# Side-chain changes in a minibinder against a YdhG-like protein

The target is a YdhG-like domain-containing protein from Sphingobacteriaceae.

Target sequence: MPAKNIDEYISGFPADIQRRLQEVRTAIKQAVPEAEEAIKYAIPTFVLNGNIVSFAAYKNHIGVYPVPKGDEKFERAIASFKAEKSTAQFRHNMPIPLQMISELTRLRVKEMSEEAAVKKIK

Its site spans strands, adjoining loops and a C-terminal helix, and faces a 92-residue minibinder with three helices.

Starting binder: SEEEEEESDEDLREEALELIPALFWLIVLLQMAVALGNEEEIEIYFKAVKKYEKRMKKLYKKIEGKEQLKRVRKFAKELIKEVEDLFDEMDD

The predicted pose of the binder on its target:
């Protein structure tokens, strides 16, 4: 049975992974305090007029979804963490760059706002 | 001798739980690129969605019939259908 909420999801991991998941959760929440928490496709997801970001723990890393487009500084900073076209991966044995996760989240909200504005105009 | 792809149910679950959100978010990014009319991003994400759909179909075959993996199997089936529907809309 999948977790019903992020607290329940996090409680299923070893203590050190729980602390890292809480750090990621906090960085996202600080970036978008008005977002609601949810579980989508069995993983933590933040929602505000659509899905903003998701995150999950795996055997060797925490994944954060999606990686939005950003300016040159952001692209340079996230390059070593990107996997494929849409995912950031943060290995459990490395520090998590929490400010980058907050910025990723803010960029995601910005692009959702741009998409919504375009859909309003047609 | 026959070589088997020996992944435990735990390994398959981990693979599925990682691949499923990756494909889901690629679908979201492709839909956004289409809505914004960003032709370069449409091409990038279309190719990525096709690649991940192919990986998802391969995974689905490996987990088909595995009762302990029924929930991830359901997610995989739903996403495969979402990709097919999206591509049909784009071709029209």
């Amino acid at each position: 049975m999948p977790a019903k909420n992020i607290d329940e999801y996090i409680s299923g991991f070893p203590a050190d992974i729980q602390r890292r998941l809480q750090e990621v959760r906090t960085a996202i929440k600080q970036a978008v305090p008005e977002a609601e928490e949810a579980i989508k496709y069995a993983i933590p997801t933040f929602v505000l007029n659509g899905n903003i970001v998701s995150f999950a723990a795996y055997k060797n890393h925490i994944g954060v979804y999606p990686v939005p487009k950003g300016d040159e500084k952001f692209e340079r900073a996230i390059a070593s963490f990107k996997a494929e076209k849409s995912t950031a991966q943060f290995r459990h044995n490395m520090p998590i760059p929490l400010q980058m996760i907050s910025e990723l989240t803010r960029l995601r909200v910005k692009e959702m706002s741009e998409e919504a504005a375009v859909k309003k105009i047609k | 001798s026959e070589e088997e792809e020996e992944e435990s149910d735990e390994d398959l679950r981990e693979e599925a739980l990682e691949l499923i959100p990756a494909l889901f978010w690629l679908i979201v990014l492709l839909q956004m690129a289409v809505a914004l009319g960003n032709e370069e991003e449409i091409e990038i994400y279309f190719k990525a969605v096709k690649k991940y759909e192919k990986r998802m179909k391969k995974l689905y075959k490996k987990i088909e019939g595995k009762e302990q993996l029924k929930r991830v199997r359901k997610f995989a089936k739903e996403l495969i259908k979402e990709v097919e529907d999206l591509f049909d809309e784009m071709d029209d």

Every structure and binding effect described here comes from computation rather than experiment.

Binder helix 1 runs from target Y58 across the strands to target E115, helix 2 meets target K69 and E84, and helix 3 flanks target Y41. Each trial changes several binder residues in the current lead, initially the starting design, so individual causes are inferred.

## Trial 1: E18Y/Y45W/F75L

Once E18Y/Y45W/F75L is made, the predicted interaction is greatly undermined. Y18 still lies against target Y58 but lacks the glutamate's hydrogen bond to target H61. W45 presses on target K85 and S86, while L75 only grazes target Y41. The binder shifts, possibly to accommodate the added bulk.

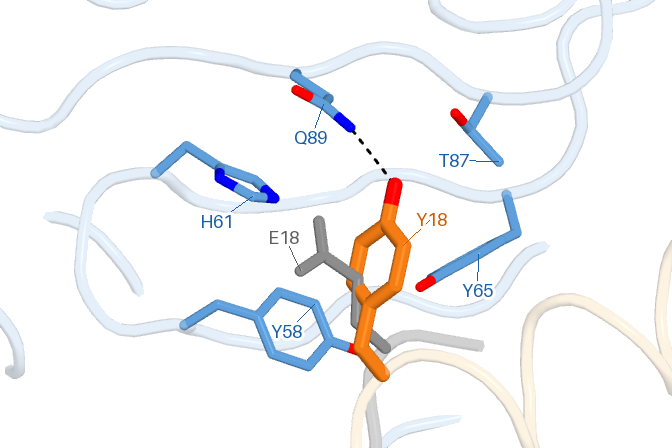
E18Y near target Y58 and H61, with the old side chain gray, the new one orange and target residues blue. These views use one predicted model apiece and draw its polar contacts as dashes; a bond that most other predictions lack is treated as absent in the text.

## Trial 2: Y52F/R73E/F75L

Y52F/R73E/F75L is expected to leave binding about as it is, and the lead stands. F52 gives up a hydrogen bond to target E84 but keeps the packing, suggesting a dispensable hydroxyl. L75 still covers target Y41, and position 73 remains without a stable contact.

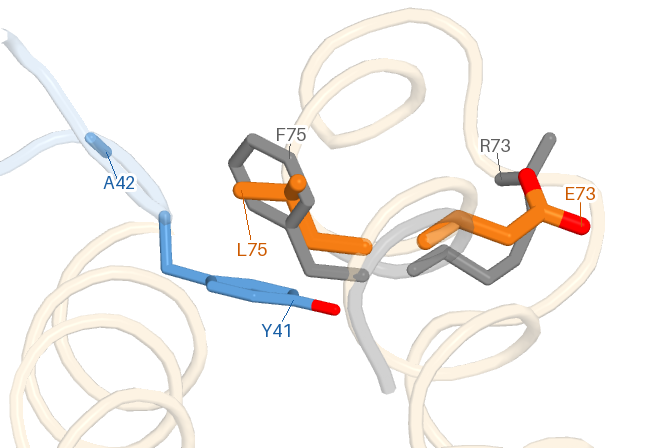
F75L and R73E, shown with target Y41 and A42.

## Trial 3: E14A/W25Y/K51E

E14A/W25Y/K51E amounts to a large predicted downgrade, with no reliable binding mode. In the lead, binder W25 spans target N51–S54, Y65 and P66 and hydrogen-bonds to S54, an arrangement tyrosine may not reproduce. Alanine cannot replace E14's hydrogen bond to the target K59 backbone, and E51 puts an acid where lysine paired with target E84.

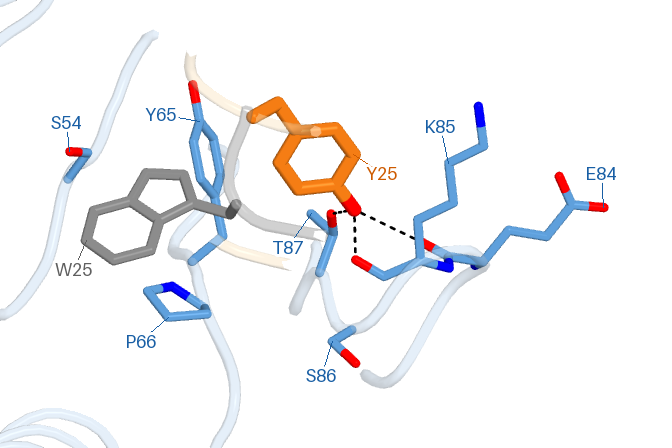
W25Y near target S54, Y65 and P66.

## Trial 4: E18L/L29F/K51R

The predicted affinity conferred by E18L/L29F/K51R trails that of the current lead. F29 extends leucine's contacts to target V67 and P68, and R51 preserves the salt bridge to target E84. However, L18 cannot hydrogen-bond to target H61 and binder L26 leaves target S86, losses that may outweigh the added packing.

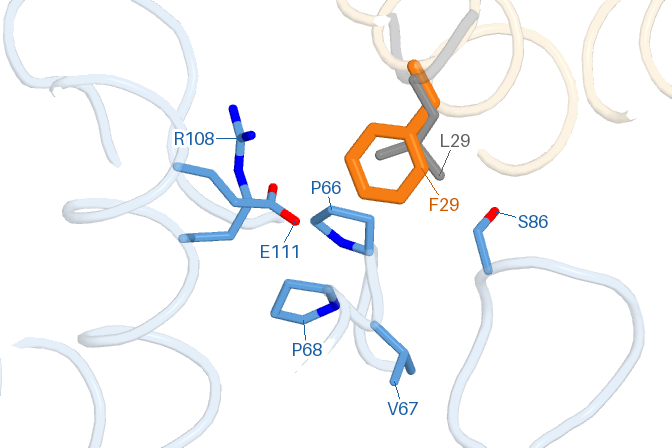
L29F beside target P66, V67 and P68.

## Trial 5: F24M/W25Y/F75V

With F24M/W25Y/F75V, the modelled interaction is severely weakened and the binder's placement becomes uncertain. Both phenylalanines previously rested on target Y41, so their replacement removes aromatic cover from that ring. W25Y again alters the broad contact with the target strands, and either disturbance could be responsible.

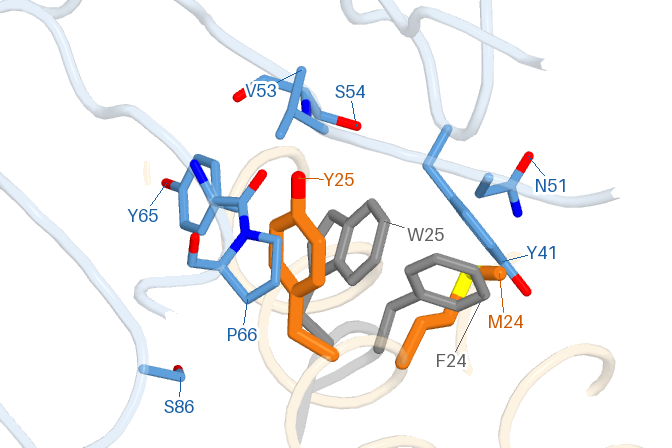
W25Y and F24M laid onto the earlier pose, near target Y41, S54 and Y65.

## Trial 6: E18Y/A35Y/E41W

E18Y/A35Y/E41W is expected to weaken binding sharply, and no dependable complex emerges. Large rings replace E18, which bonded to target H61, A35, which lay against target E115, and E41, which paired with target K69. Crowding and lost polar contacts are both plausible causes.

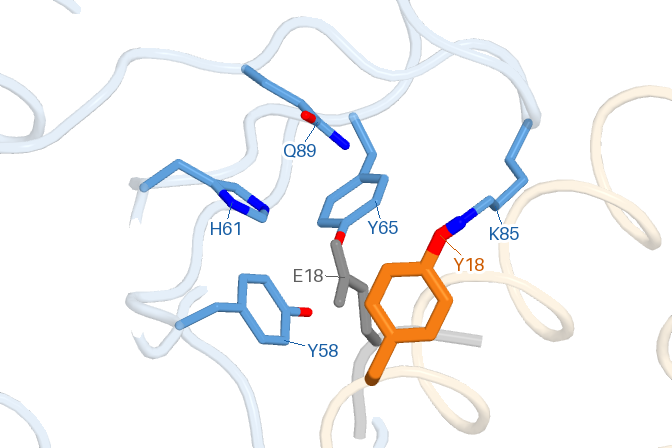
E18Y near target Y58, H61 and Y65.

## Trial 7: F24E/L36R/Y52W

F24E/L36R/Y52W is a major downgrade to predicted binding, leaving the orientation unresolved. Charges replace the nonpolar contacts of F24 with target Y41 and L36 with target V118, probably at a cost in desolvation. W52 also brings more bulk to the position facing target E84.

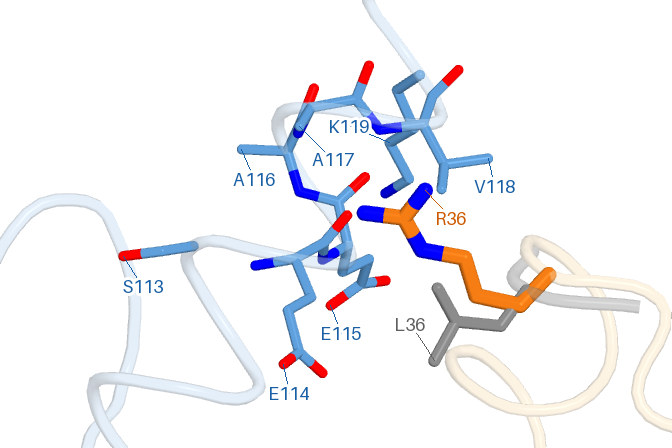
L36R laid onto the earlier pose, near target E115 and V118.

## Trial 8: E18I/F24T/Q31H

The computed affinity of E18I/F24T/Q31H falls far below the current lead's, without a trustworthy pose. Isoleucine cannot bond to target H61, and threonine offers target Y41 much less surface than phenylalanine. Q31 only brushed target E115, making its replacement a less obvious cause.

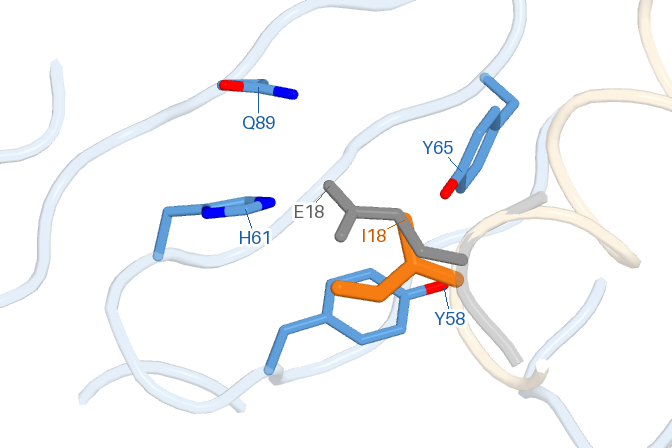
E18I laid onto the earlier pose, near target Y58 and H61.

## Trial 9: L17R/I44D/R71E

Once L17R/I44D/R71E is made, the predicted interaction is strengthened, and this design becomes the current lead. On helix 2, I44 hardly reached target K85, whereas D44 forms salt bridges with both target K69 and K85. R17 keeps the backbone hydrogen bond to target Y58, and E71 still touches target P2. Charge pairing is the likeliest explanation, although no variant isolates it.

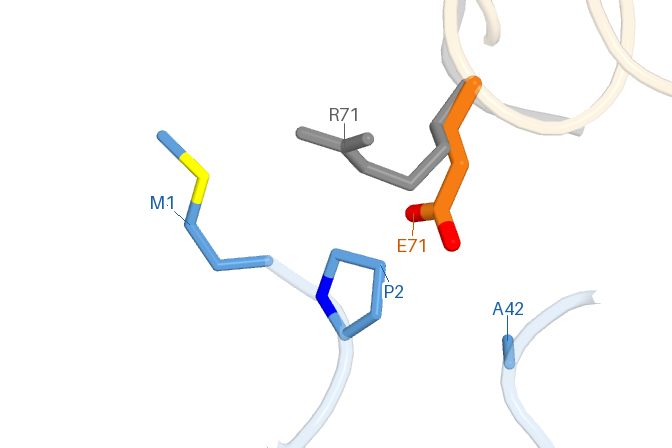
R71E near target M1, P2 and A42.

## Trial 10: F24E/Y45K/L79E

F24E/Y45K/L79E is expected to reduce binding greatly, and the complex is no longer well defined. F24 and L79 both contacted target Y41, and carboxylates are poor substitutes against an aromatic face. K45 replaces a tyrosine lying against target K69, which could add repulsion.

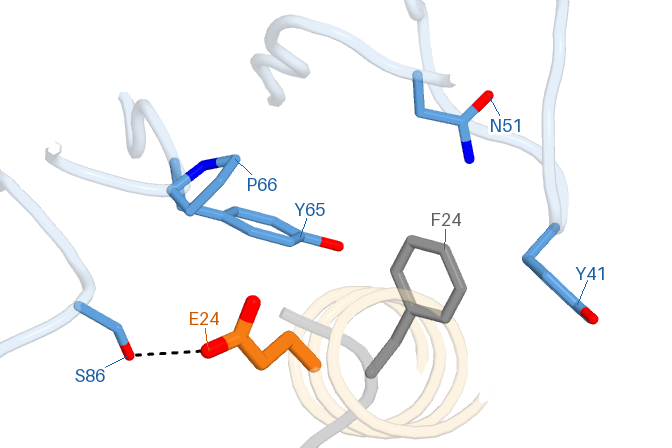
F24E, shown with target Y41, N51 and Y65.

## Trial 11: I20Y/M32D/F75L

I20Y/M32D/F75L represents a steep predicted downgrade. Y20 and L75 both slip to marginal contact with target Y41. Methionine at 32 lay along target E111, M112 and E115, whereas D32 pairs with target R108 but sits close to both glutamates. Since F75L was tolerated in trial 2, the other changes or their combination are more suspect.

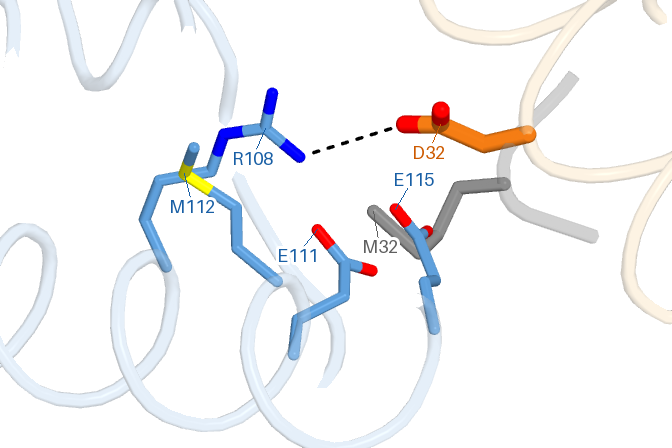
M32D among target R108, E111, M112 and E115.

## Trial 12: E18T/A35F/A48E

The affinity predicted for E18T/A35F/A48E is below that of the current lead. F35 extends from target E115 to V118 and K119, but the shorter T18 loses most of its contact with target Y58. E48 keeps alanine's contact with target K85 while approaching target E84, which probably repels it.

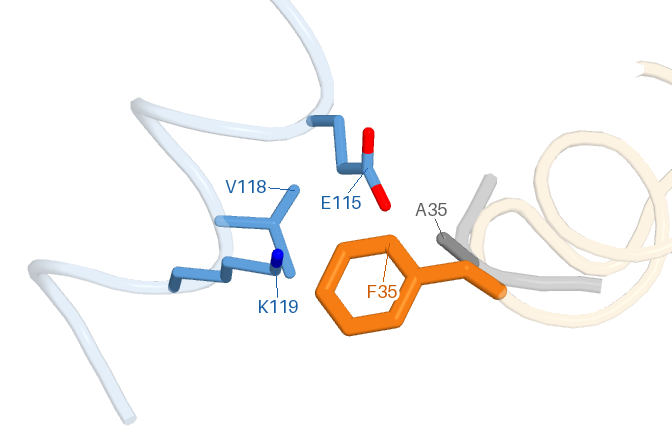
A35F beside target E115, V118 and K119.

## Trial 13: R17M/W25Q/V28E

With R17M/W25Q/V28E in place, the modelled interaction is weakened. Q25 retains the hydrogen bond to target S54 and contact with Y65 and P66, but loses tryptophan's reach across N51–V53. New contacts from M17 to target I43 and from E28 to the target N51 backbone apparently do not compensate. The retained S54 bond may explain why this pose survives, unlike those with W25Y.

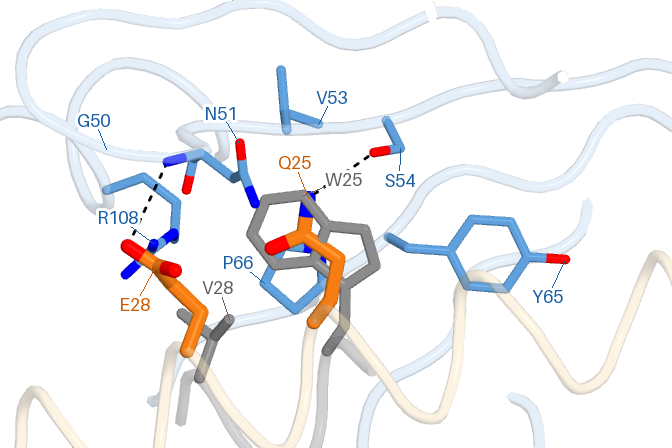
W25Q and V28E near target N51, S54 and Y65.

## Trial 14: E18M/L29W/Y52H

E18M/L29W/Y52H is expected to weaken binding. M18 touches target Y58 and H61, and H52 keeps a hydrogen bond to target E84 but not the packing. W29 adds contacts with target V67 and S86 and bonds to target E111. Meanwhile binder M32, A35 and L36 each lose a contact with the target helix, suggesting that bulk at 29 unsettles its neighbors.

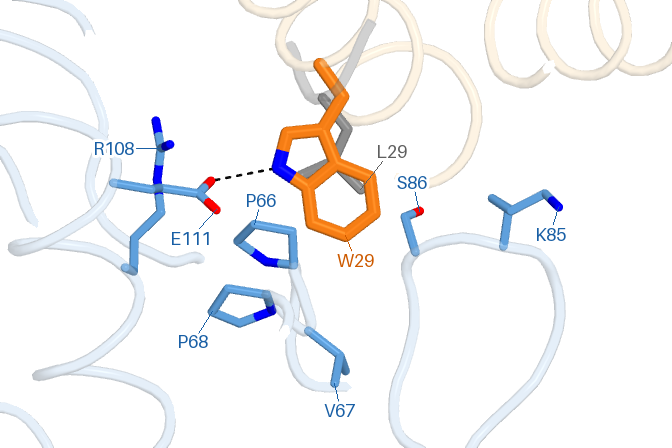
L29W near target P66, P68, S86 and E111.

## Trial 15: P21A/M32E/L36A

P21A/M32E/L36A is a predicted upgrade and is carried forward as the current lead. E32 trades methionine's packing for a salt bridge to target R108, although it remains near target E115. D32 also made this bridge, so glutamate's greater distance from target E111 may matter. A21 keeps contact with target Y65 but not I43, and A36 with target E115 but not E114. Removing proline may also regularize helix 1, though none of these effects is isolated.

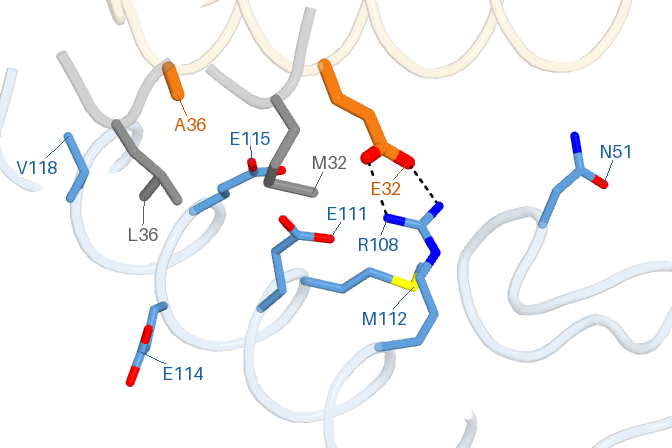
M32E and L36A near target R108, E111 and E115.

## Trial 16: I20M/L79Y/E82D

The computed affinity conferred by I20M/L79Y/E82D trails the current lead's by a wide margin. Y79 still meets target Y41, but M20 loses isoleucine's hold on it and the shorter D82 loses the hydrogen bond. Binder F75 also comes away, so the cluster around this tyrosine appears to unravel.

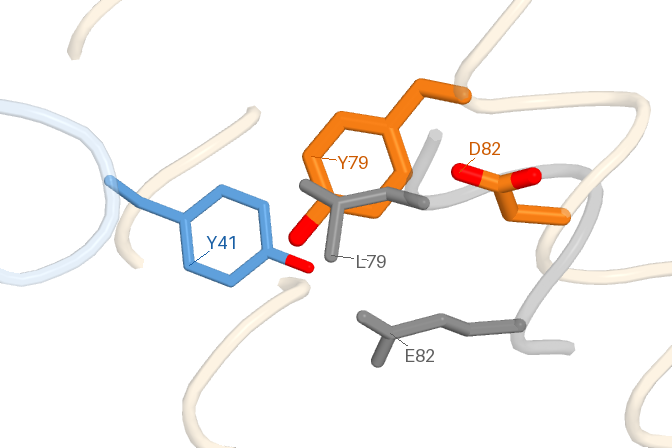
L79Y and E82D, shown with target Y41.

## Trial 17: A21R/E32R/A35D

Once A21R/E32R/A35D is made, the predicted interaction is substantially undermined. R21 adds hydrogen bonds to target Y58 and the Y41 backbone, but binder R17 loses its contacts with target A57 and Y58, perhaps through crowding. R32 pairs with target E115 instead of R108, and position 35 still only skims target K119. The contacts do not fully explain so large a drop.

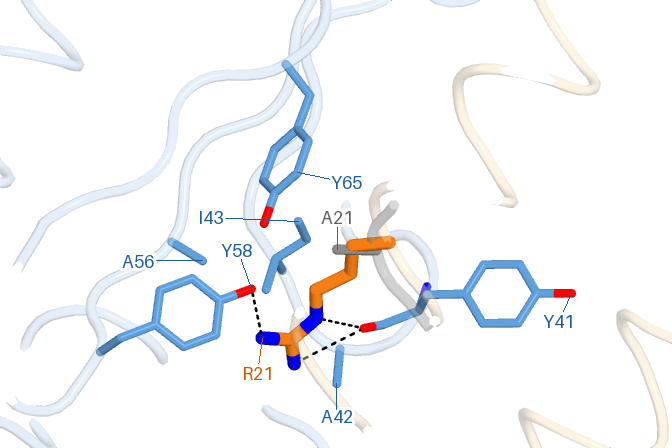
A21R near target Y41, I43, Y58 and Y65.

## Final design

The best design is that of trial 15, combining L17R/I44D/R71E with P21A/M32E/L36A. It is predicted to bind better than the start, with a confidently modelled interface.

Final binder: SEEEEEESDEDLREEARELIAALFWLIVLLQEAVAAGNEEEIEDYFKAVKKYEKRMKKLYKKIEGKEQLKEVRKFAKELIKEVEDLFDEMDD

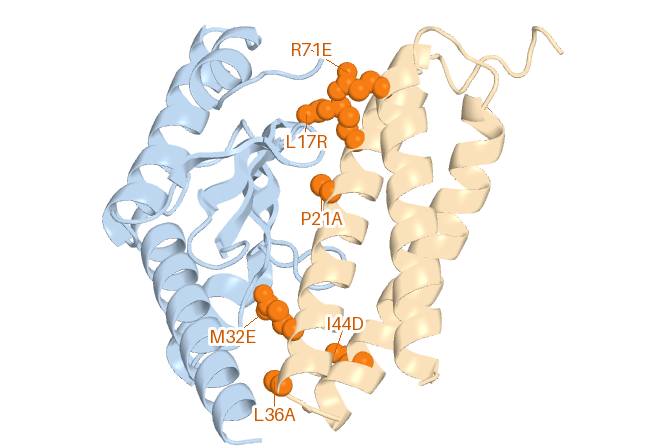
The final complex, with the target pale blue, the binder pale orange and side chains that differ from the start as orange spheres.

## What the target wants from a binder

The predictions favor tryptophan at binder position 25, covering the target strands and bonding to S54. They also favor a nonpolar cluster of binder I20, F24, F75 and L79 around target Y41, with binder E82 supplying a hydrogen bond. Leucine can serve at 75, as can phenylalanine at 52.

Around this core, the favored binder residues are acidic: E14 at the target K59 backbone, E18 at target Y58 and H61, E32 at target R108, E41 at target K69 and D44 at target K85. Alanine suffices at binder positions 21 and 36.

The predictions disfavor variants that put charge against target Y41, replace binder E18, F24 or W25, enlarge binder positions 29 or 35, or bring acids to binder positions 48 or 51 near target E84. These preferences all come from grouped changes, in which additional contacts often accompany weaker predicted binding.